Interviewer: This site on NTF2-related export protein combines an exposed strand, with backbone groups available for hydrogen bonding, and a sheet where greasy side chains lie beside polar and charged ones. How can a 64-residue minibinder satisfy both?

The target sequence is: MARFQFEVAKMSSADLKLQLEQAVLAGKEFHKLYYEKFDKRRNMLNKLYMDSATMVWNGNPLQGCEAILKFLDQLPTSEHTIDSLDCQPIPSVVTQGQTSLMVIVGGRVKFEGTKETFTFTENFMLTTQGGVWKIASDCFRYQE

The starting binder is: RRRRFRLFLFRFRFGDEEGDGILIFDDDGDLLAYIFVYDDALYLVIYIEDDDDEVTVIVFRYTR

In silico complex, binder last:
């Protein structure tokens, strides 16, 4: 059943600024690790996804880390070039207190065996699990 | 005083549908609002700076 809800919260400007700064640092480190693994050590990506993670890849939904990795492994060897990055904390009221981060990436990717370089966007919803950032949600799409 | 906004578009999934998300920034590069999907719900978050010391965060949540 569909519903609309809203909540209002207040926080200090200093706390928001700190959260934003921490989000930027975490997102910068995460995206470098992610695309390095994707391009060079793709089998290691299983360590970055939560077991229950979801993905939409060019409109194709995938559920769970195992399905995601099986799909990504079928893609050809790739080279990603990152052109833009934005990192935003997700308000704690949304996550019921979990520390979560949105990472929005724009860039280009070339797959082995193709002549074309594709422009893409990818957004990640990250959350901490045992002190480690992991992907809860991943949405990837080519931009034309 | 005239404000300019910067928009960033991204893709998100909502159930079986796919849509665009938006980030909205002010002239100083501070995030004013954004739309995203989390745990199968669509969210709109708005930041309202009341004075230099406080920010009001408004969260709208839509679920199927």
């Amino acid at each position: 059943m569909a519903r609309f809800q809203f909540e209002v919260a207040k926080m200090s400007s200093a706390d928001l600024k700190l959260q934003l700064e921490q989000a930027v640092l975490a997102g910068k480190e995460f995206h470098k690790l992610y695309y390095e693994k994707f391009d060079k050590r793709r089998n290691m990506l299983n360590k970055l996804y939560m077991d229950s993670a979801t993905m939409v890849w060019n409109g194709n939904p995938l559920q769970g880390c195992e399905a995601i990795l099986k799909f990504l492994d079928q893609l050809p060897t790739s080279e990603h070039t990152i052109d833009s990055l934005d990192c935003q904390p997700i308000p704690s009221v949304v996550t019921q207190g979990q520390t979560s981060l949105m990472v929005i990436v724009g860039g280009r990717v070339k797959f082995e065996g193709t002549k074309e370089t594709f422009t893409f966007t990818e957004n990640f919803m990250l959350t901490t699990q045992g002190g480690v950032w992991k992907i809860a949600s991943d949405c990837f799409r080519y931009q034309e | 005083r005239r404000r300019r906004f910067r928009l960033f578009l991204f893709r998100f999934r909502f159930g079986d549908e796919e849509g665009d998300g938006i980030l909205i920034f002010d002239d100083d590069g501070d995030l004013l609002a954004y739309i995203f999907v989390y745990d199968d719900a669509l969210y709109l978050v708005i930041y309202i700076e009341d004075d230099d010391d406080e920010v009001t965060v408004i969260v709208f949540r839509y679920t199927r």

Designer: Every structure and outcome here is a computed prediction, not a measurement. The binder's fifth strand pairs with the target's N-terminal strand, while its other strands cover the neighboring surface. Each round makes replacements in the working design, the best binder so far, and is compared with it.

Interviewer: What comes of lysine in place of Arg11 and asparagine in place of Tyr38?

Designer: Predicted binding is reduced. Binder Arg11 originally hydrogen-bonds through its backbone to target Asn123, and binder Tyr38 rests against target Val94 and Thr95. The variant cannot be placed reliably, so lost ring packing is only a possible cause.

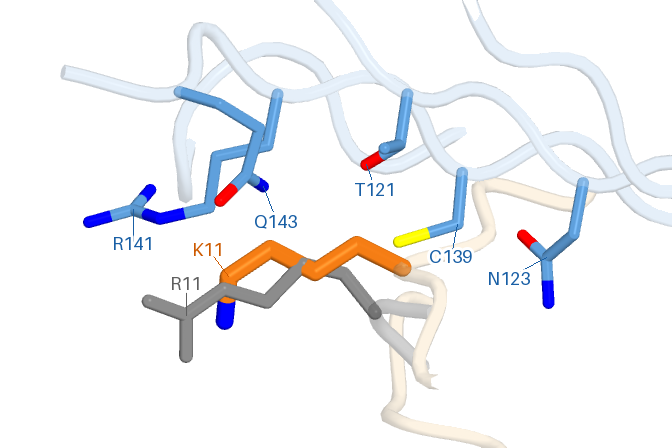
Lysine in place of Arg11, overlaid on the earlier pose near target Asn123 and Arg141, with the old side chain gray, the new orange and target residues blue. These views use one predicted model apiece and draw its polar contacts as dashes; the discussion ignores those that don't recur across predictions.

Interviewer: And arginine in place of Val59, with aspartate in place of Tyr62?

Designer: The pair is predicted to destabilize the complex. On the binder's fifth strand, Val59 meets target Val93 and Val94, and the tyrosine meets target Ala2 and Phe4. Charges plausibly suit those nonpolar neighbors poorly, though no dependable pose emerges.

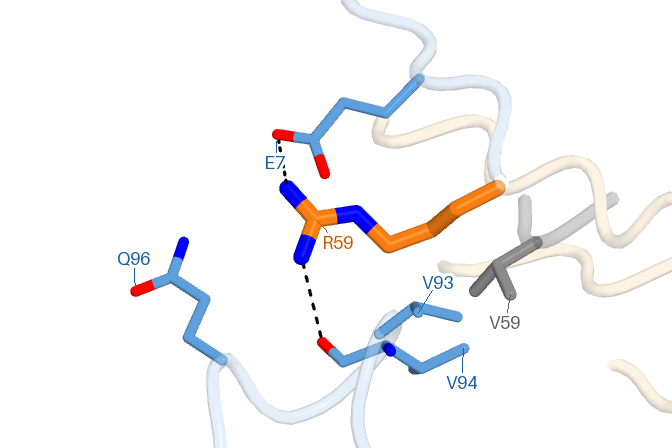
Arginine in place of Val59, near target Glu7, Val93 and Val94.

Interviewer: What about alanine in place of Phe10 and aspartate in place of Glu18?

Designer: Predicted binding is unchanged, so the working design stays. The first-strand phenylalanine touches target Met102, Ile104 and Asn123, while alanine reaches only Ile104. The shorter acid, on the second strand, loses a salt bridge to target Arg141. The contacts don't explain this tolerance.

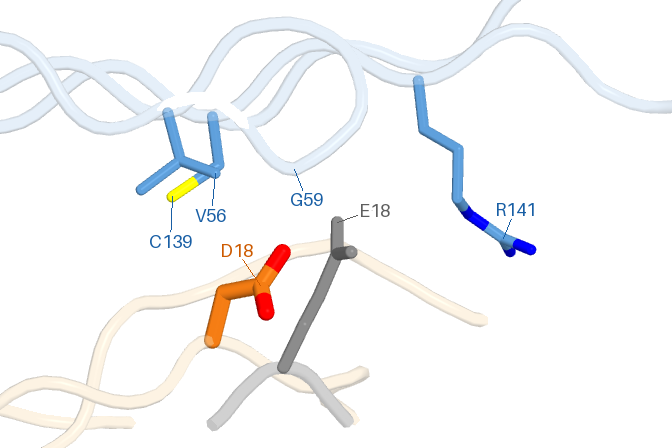
Aspartate in place of Glu18, near target Val56, Gly59 and Arg141.

Interviewer: Threonine in place of Arg11, with alanine in place of Val57?

Designer: This is expected to be a weaker binder. Binder Val57 pairs with the backbone of target Ala9 and leans on target Met11. Alanine may fill that space less well, but the new pose is uncertain and either replacement could be responsible.

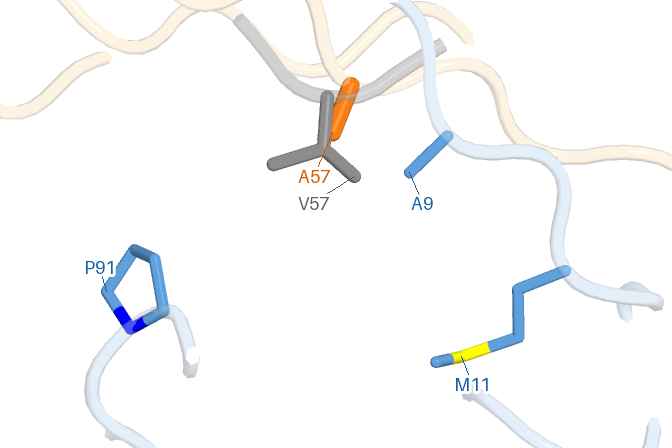
Alanine in place of Val57, near target Ala9, Met11 and Pro91.

Interviewer: How about tyrosine in place of Phe25 and glutamine in place of Glu54?

Designer: Predicted binding is greatly improved, and both enter the working design. The second-strand phenylalanine merely rests against target Asp86, whereas tyrosine hydrogen-bonds to target Asp86 and Gln88. The glutamine only grazes target Lys10 through Ser13, and binder positions 52 and 54 lose backbone bonds to that serine. A hydroxyl meeting polar partners is the likelier explanation, though neither replacement is tested alone.

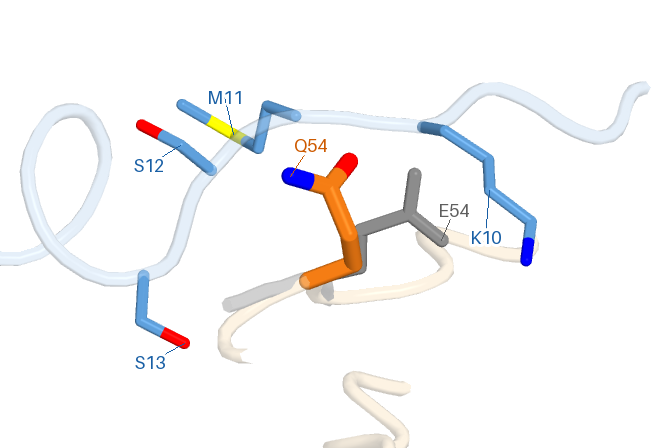
Glutamine in place of Glu54, near target Lys10 through Ser13.

Interviewer: What follows from glutamate in place of Arg13 and arginine in place of Phe60?

Designer: They are predicted to be severely damaging. Binder Arg13 lies against target Val56, and binder Phe60 against target Phe4 and Phe6. Breaking that aromatic cluster may matter, but there is no trustworthy new arrangement to inspect.

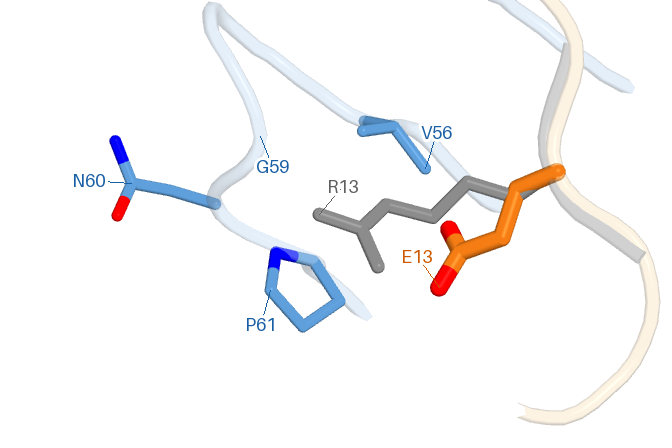
Glutamate in place of Arg13, near target Val56 and Pro61.

Interviewer: And glutamate in place of both Asp20 and Gln54?

Designer: That is predicted to be neutral and is not kept. Binder position 20 has no lasting target contact either way, and position 54 skims the same target stretch as before. This hints that binder Tyr25 drives the earlier gain.

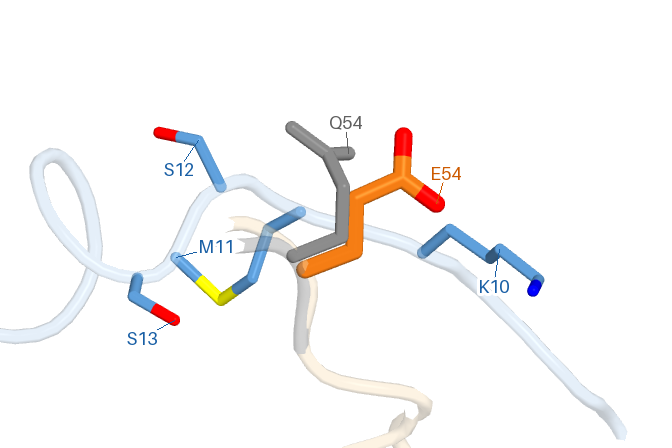
Glutamate in place of Gln54, near target Lys10 through Ser13.

Interviewer: Proline in place of Glu49?

Designer: It is predicted to be tolerated, with no gain to carry forward. This fourth-strand glutamate only brushes target Ser13, and proline makes no consistent contact, so there seems little to lose.

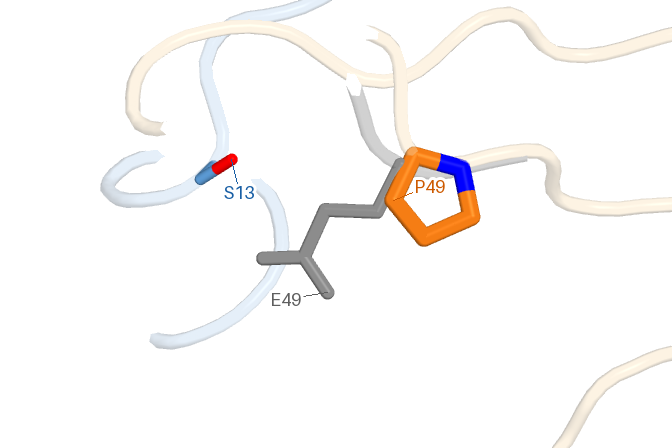
Proline in place of Glu49, near target Ser13.

Interviewer: What does tyrosine in place of Phe10 do?

Designer: It is predicted to stabilize the complex and joins the working design. Both rings touch target Met102, Ile104 and Asn123, while binder Leu23 loses contact with target Ile104. The hydroxyl may suit the patch's polar edge, but no new hydrogen bond appears to explain the gain.

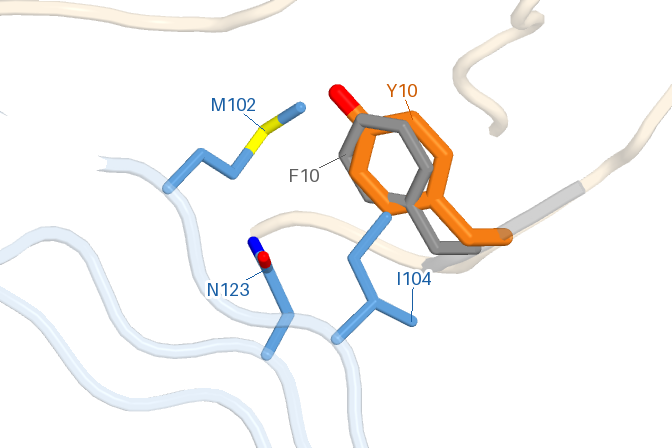
Tyrosine in place of Phe10, near target Met102, Ile104 and Asn123.

Interviewer: Then leucine in place of Tyr10 and histidine in place of Arg11?

Designer: Predicted binding is sharply reduced. Neither new residue holds a target contact, so the ring's packing goes, along with the arginine's possible repulsion from target Arg141. Binder Arg13 also loses hydrogen bonds to the backbone of target Met55 and Leu62. Since the earlier pair with alanine at binder position 10 is tolerated, ring loss may not be the whole explanation.

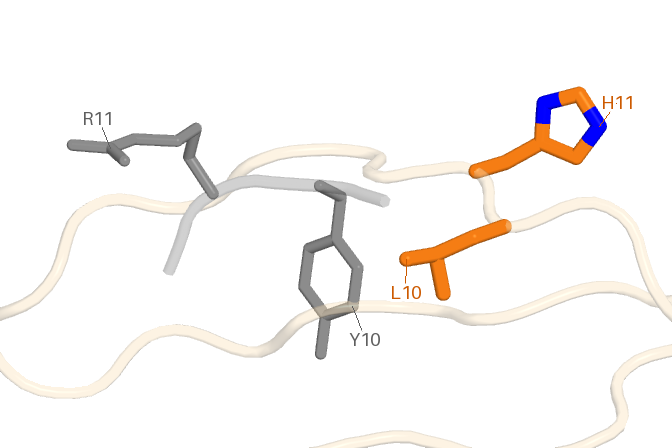
Leucine in place of Tyr10 and histidine in place of Arg11, with the old binder overlaid on the new pose.

Interviewer: What about tyrosine in place of both Leu23 and Thr63?

Designer: A much weaker binder is expected. On the second strand, leucine touches target Gln88, and tyrosine adds target Asp86, Met102 and Ile104. Binder Tyr63 keeps the backbone bond to target Arg3 and adds contact with target Gln5. However, binder Tyr38 loses its hydrogen bond and packing with target Ser100, so the extra bulk may unsettle the fit elsewhere.

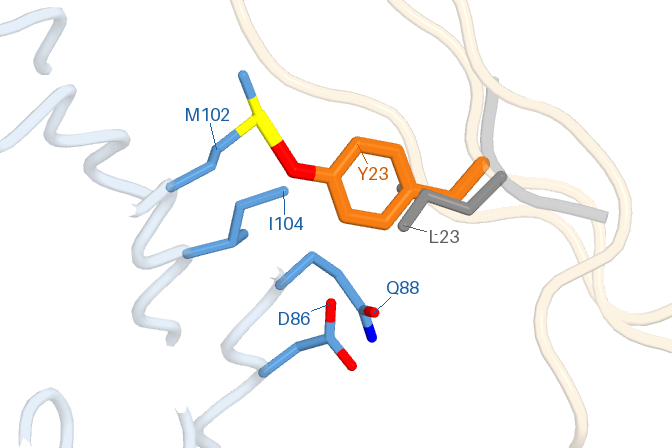
Tyrosine in place of Leu23, near target Asp86, Gln88, Met102 and Ile104.

Interviewer: Leucine in place of Phe36?

Designer: This is predicted to be highly deleterious. The third-strand ring sits among target Ile90, Val94 and Met102, and the variant finds no convincing pose. Leucine is also greasy, which suggests that size or flat shape matters here.

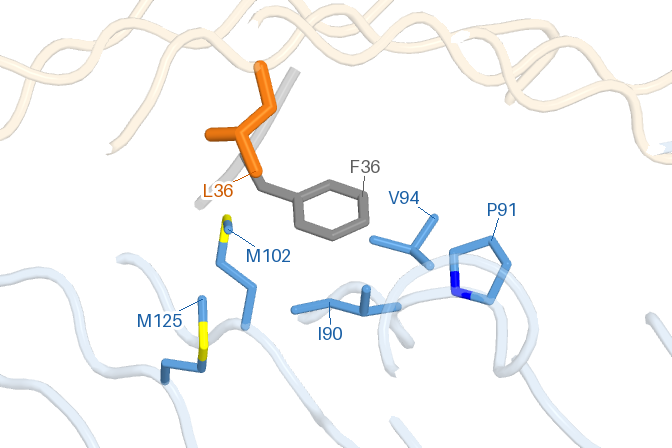
Leucine in place of Phe36, near target Ile90, Val94 and Met102.

Interviewer: And arginine in place of Phe36?

Designer: Arginine is predicted to destabilize the complex greatly. Its placement is unresolved, but a flexible, charged side chain is presumably a poor substitute for a ring in that hydrophobic patch.

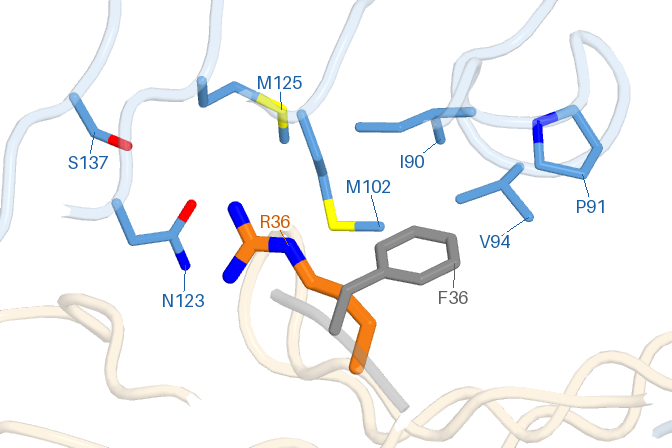
Arginine in place of Phe36, near target Ile90, Val94, Met102 and Met125.

Interviewer: What happens with valine in place of Gly21?

Designer: It is predicted to be very damaging. This second-strand glycine has no persistent target contact. Valine reaches target Met102, Ile104 and Asn123, while binder Tyr10 loses target Met102 and Asn123 and meets target Thr121. The added side chain appears to crowd the ring out.

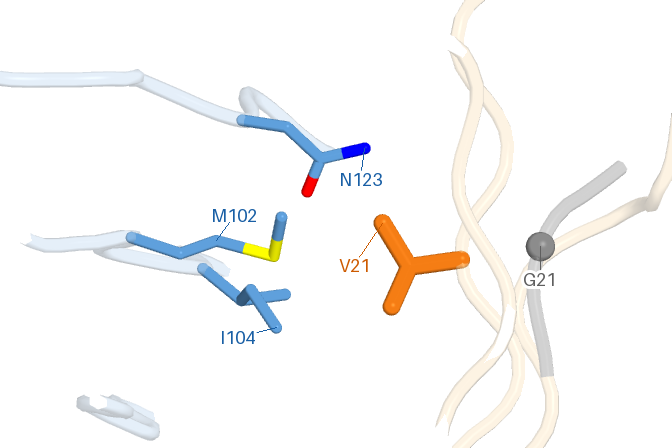
Valine in place of Gly21, near target Met102, Ile104 and Asn123.

Interviewer: Proline in place of both Arg13 and Tyr38?

Designer: Predicted binding is greatly reduced. Binder position 13 loses its hydrogen bonds to the target backbone and now touches target Val56 and Ser137 through Cys139. Binder position 38 lets go of target Val94, Thr95, Ser100 and Met125. Proline lacks a backbone hydrogen-bond donor, so it may also distort both strands.

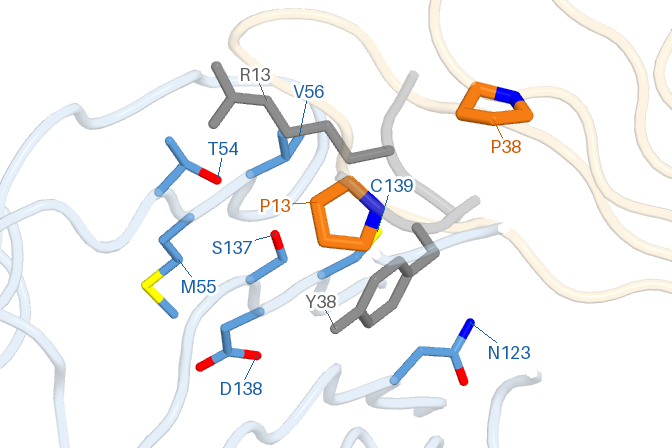
Proline in place of Arg13 and Tyr38, with target Val56 and Ser137 through Cys139.

Interviewer: How does asparagine in place of Tyr38 fare alone?

Designer: It is predicted to be strongly deleterious. The third-strand tyrosine covers target Val94, Thr95 and Met125 and hydrogen-bonds to target Ser100. Asparagine scarcely reaches the first three and loses the bond, probably because it is too short.

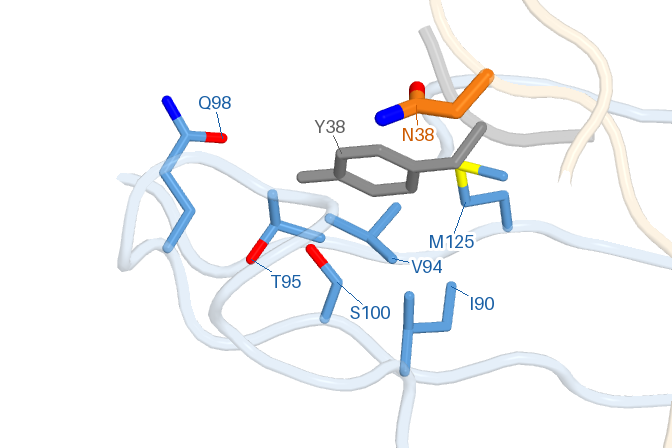
Asparagine in place of Tyr38, near target Val94, Thr95, Ser100 and Met125.

Interviewer: Phenylalanine in place of Tyr10, with glutamate in place of Gln54?

Designer: That is expected to be a far weaker binder. Both positions keep their contacts, though binder Leu23 shifts from target Gln88 to Asp86 and Ile104, and binder Val57 loses target Pro91. The direction agrees with the earlier preference for tyrosine, but the contacts don't explain the size, and the glutamate may contribute.

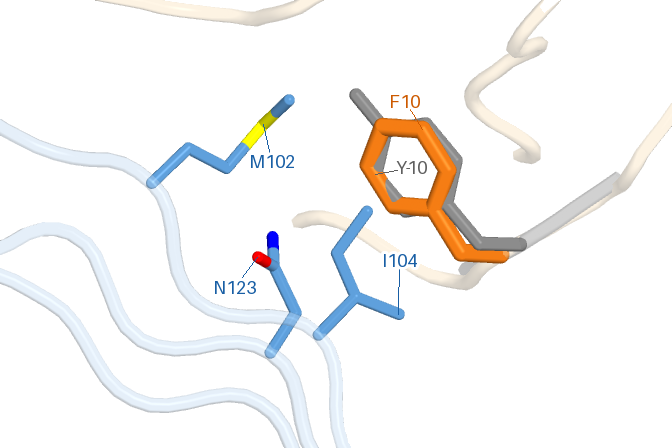
Phenylalanine in place of Tyr10, near target Met102, Ile104 and Asn123.

Interviewer: And leucine in place of both Phe12 and Val57?

Designer: The pair is predicted to be advantageous, and both are kept. Binder Leu12 only skims target Cys139, where the ring also brushes target Asn123. Binder Leu57 retains valine's backbone bond to target Ala9 and its packing against target Met11 and Pro91. Elsewhere, binder Leu23 regains target Ile104, while binder Arg13 loses its bonds to the target backbone. The larger residue at 57 may fit more snugly, but the credit cannot be divided.

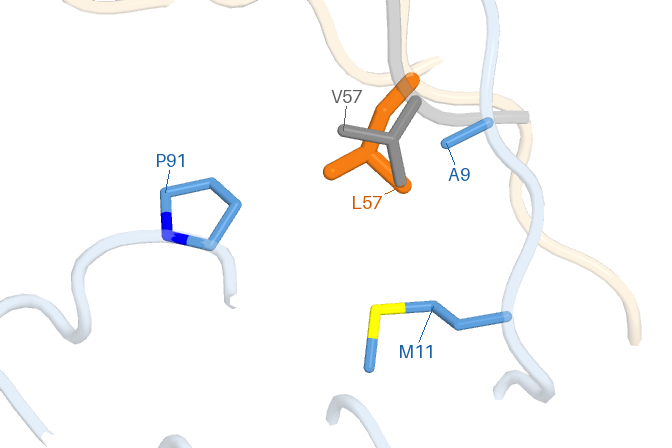
Leucine in place of Val57, near target Ala9, Met11 and Pro91.

Interviewer: Which design comes out best overall?

Designer: The one carrying Tyr10, Leu12, Tyr25, Gln54 and Leu57. Its interface is modelled confidently, and its predicted binding is greatly improved over the start.

Its sequence is: RRRRFRLFLYRLRFGDEEGDGILIYDDDGDLLAYIFVYDDALYLVIYIEDDDDQVTLIVFRYTR

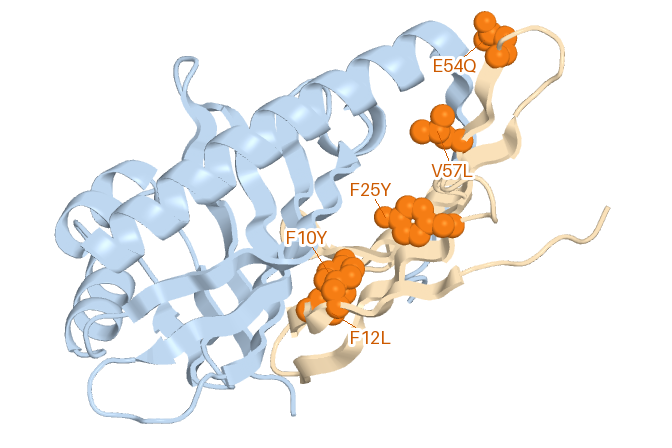
The whole final complex, with the target pale blue, the binder pale orange and side chains that differ from the start as orange spheres.

Interviewer: So what does this target want from a binder?

Designer: The predictions favor a strand that pairs with the target backbone from Arg3 to Ser13. Along it, they favor nonpolar side chains, with binder Leu57 against target Met11 and Pro91, and rings at binder positions 60 and 62 beside target Phe6 and Phe4.

Across the binder's sheet, the clearest preferences come from single replacements: Phe36 against target Ile90 and Val94, binder Tyr38 reaching from target Val94 to Ser100, and binder Tyr10 over target Met102, Ile104 and Asn123, with binder Gly21 leaving it room. Paired replacements also support a tyrosine at binder position 25, hydrogen-bonding to target Asp86 and Gln88.

The predictions disfavor shrinking the binder's rings at 36 and 38, putting charge into the hydrophobic patches and, less certainly, placing proline at contacting strand positions. They also caution against bulk at binder position 21, and perhaps 23, where added contacts come with losses for rings already in place.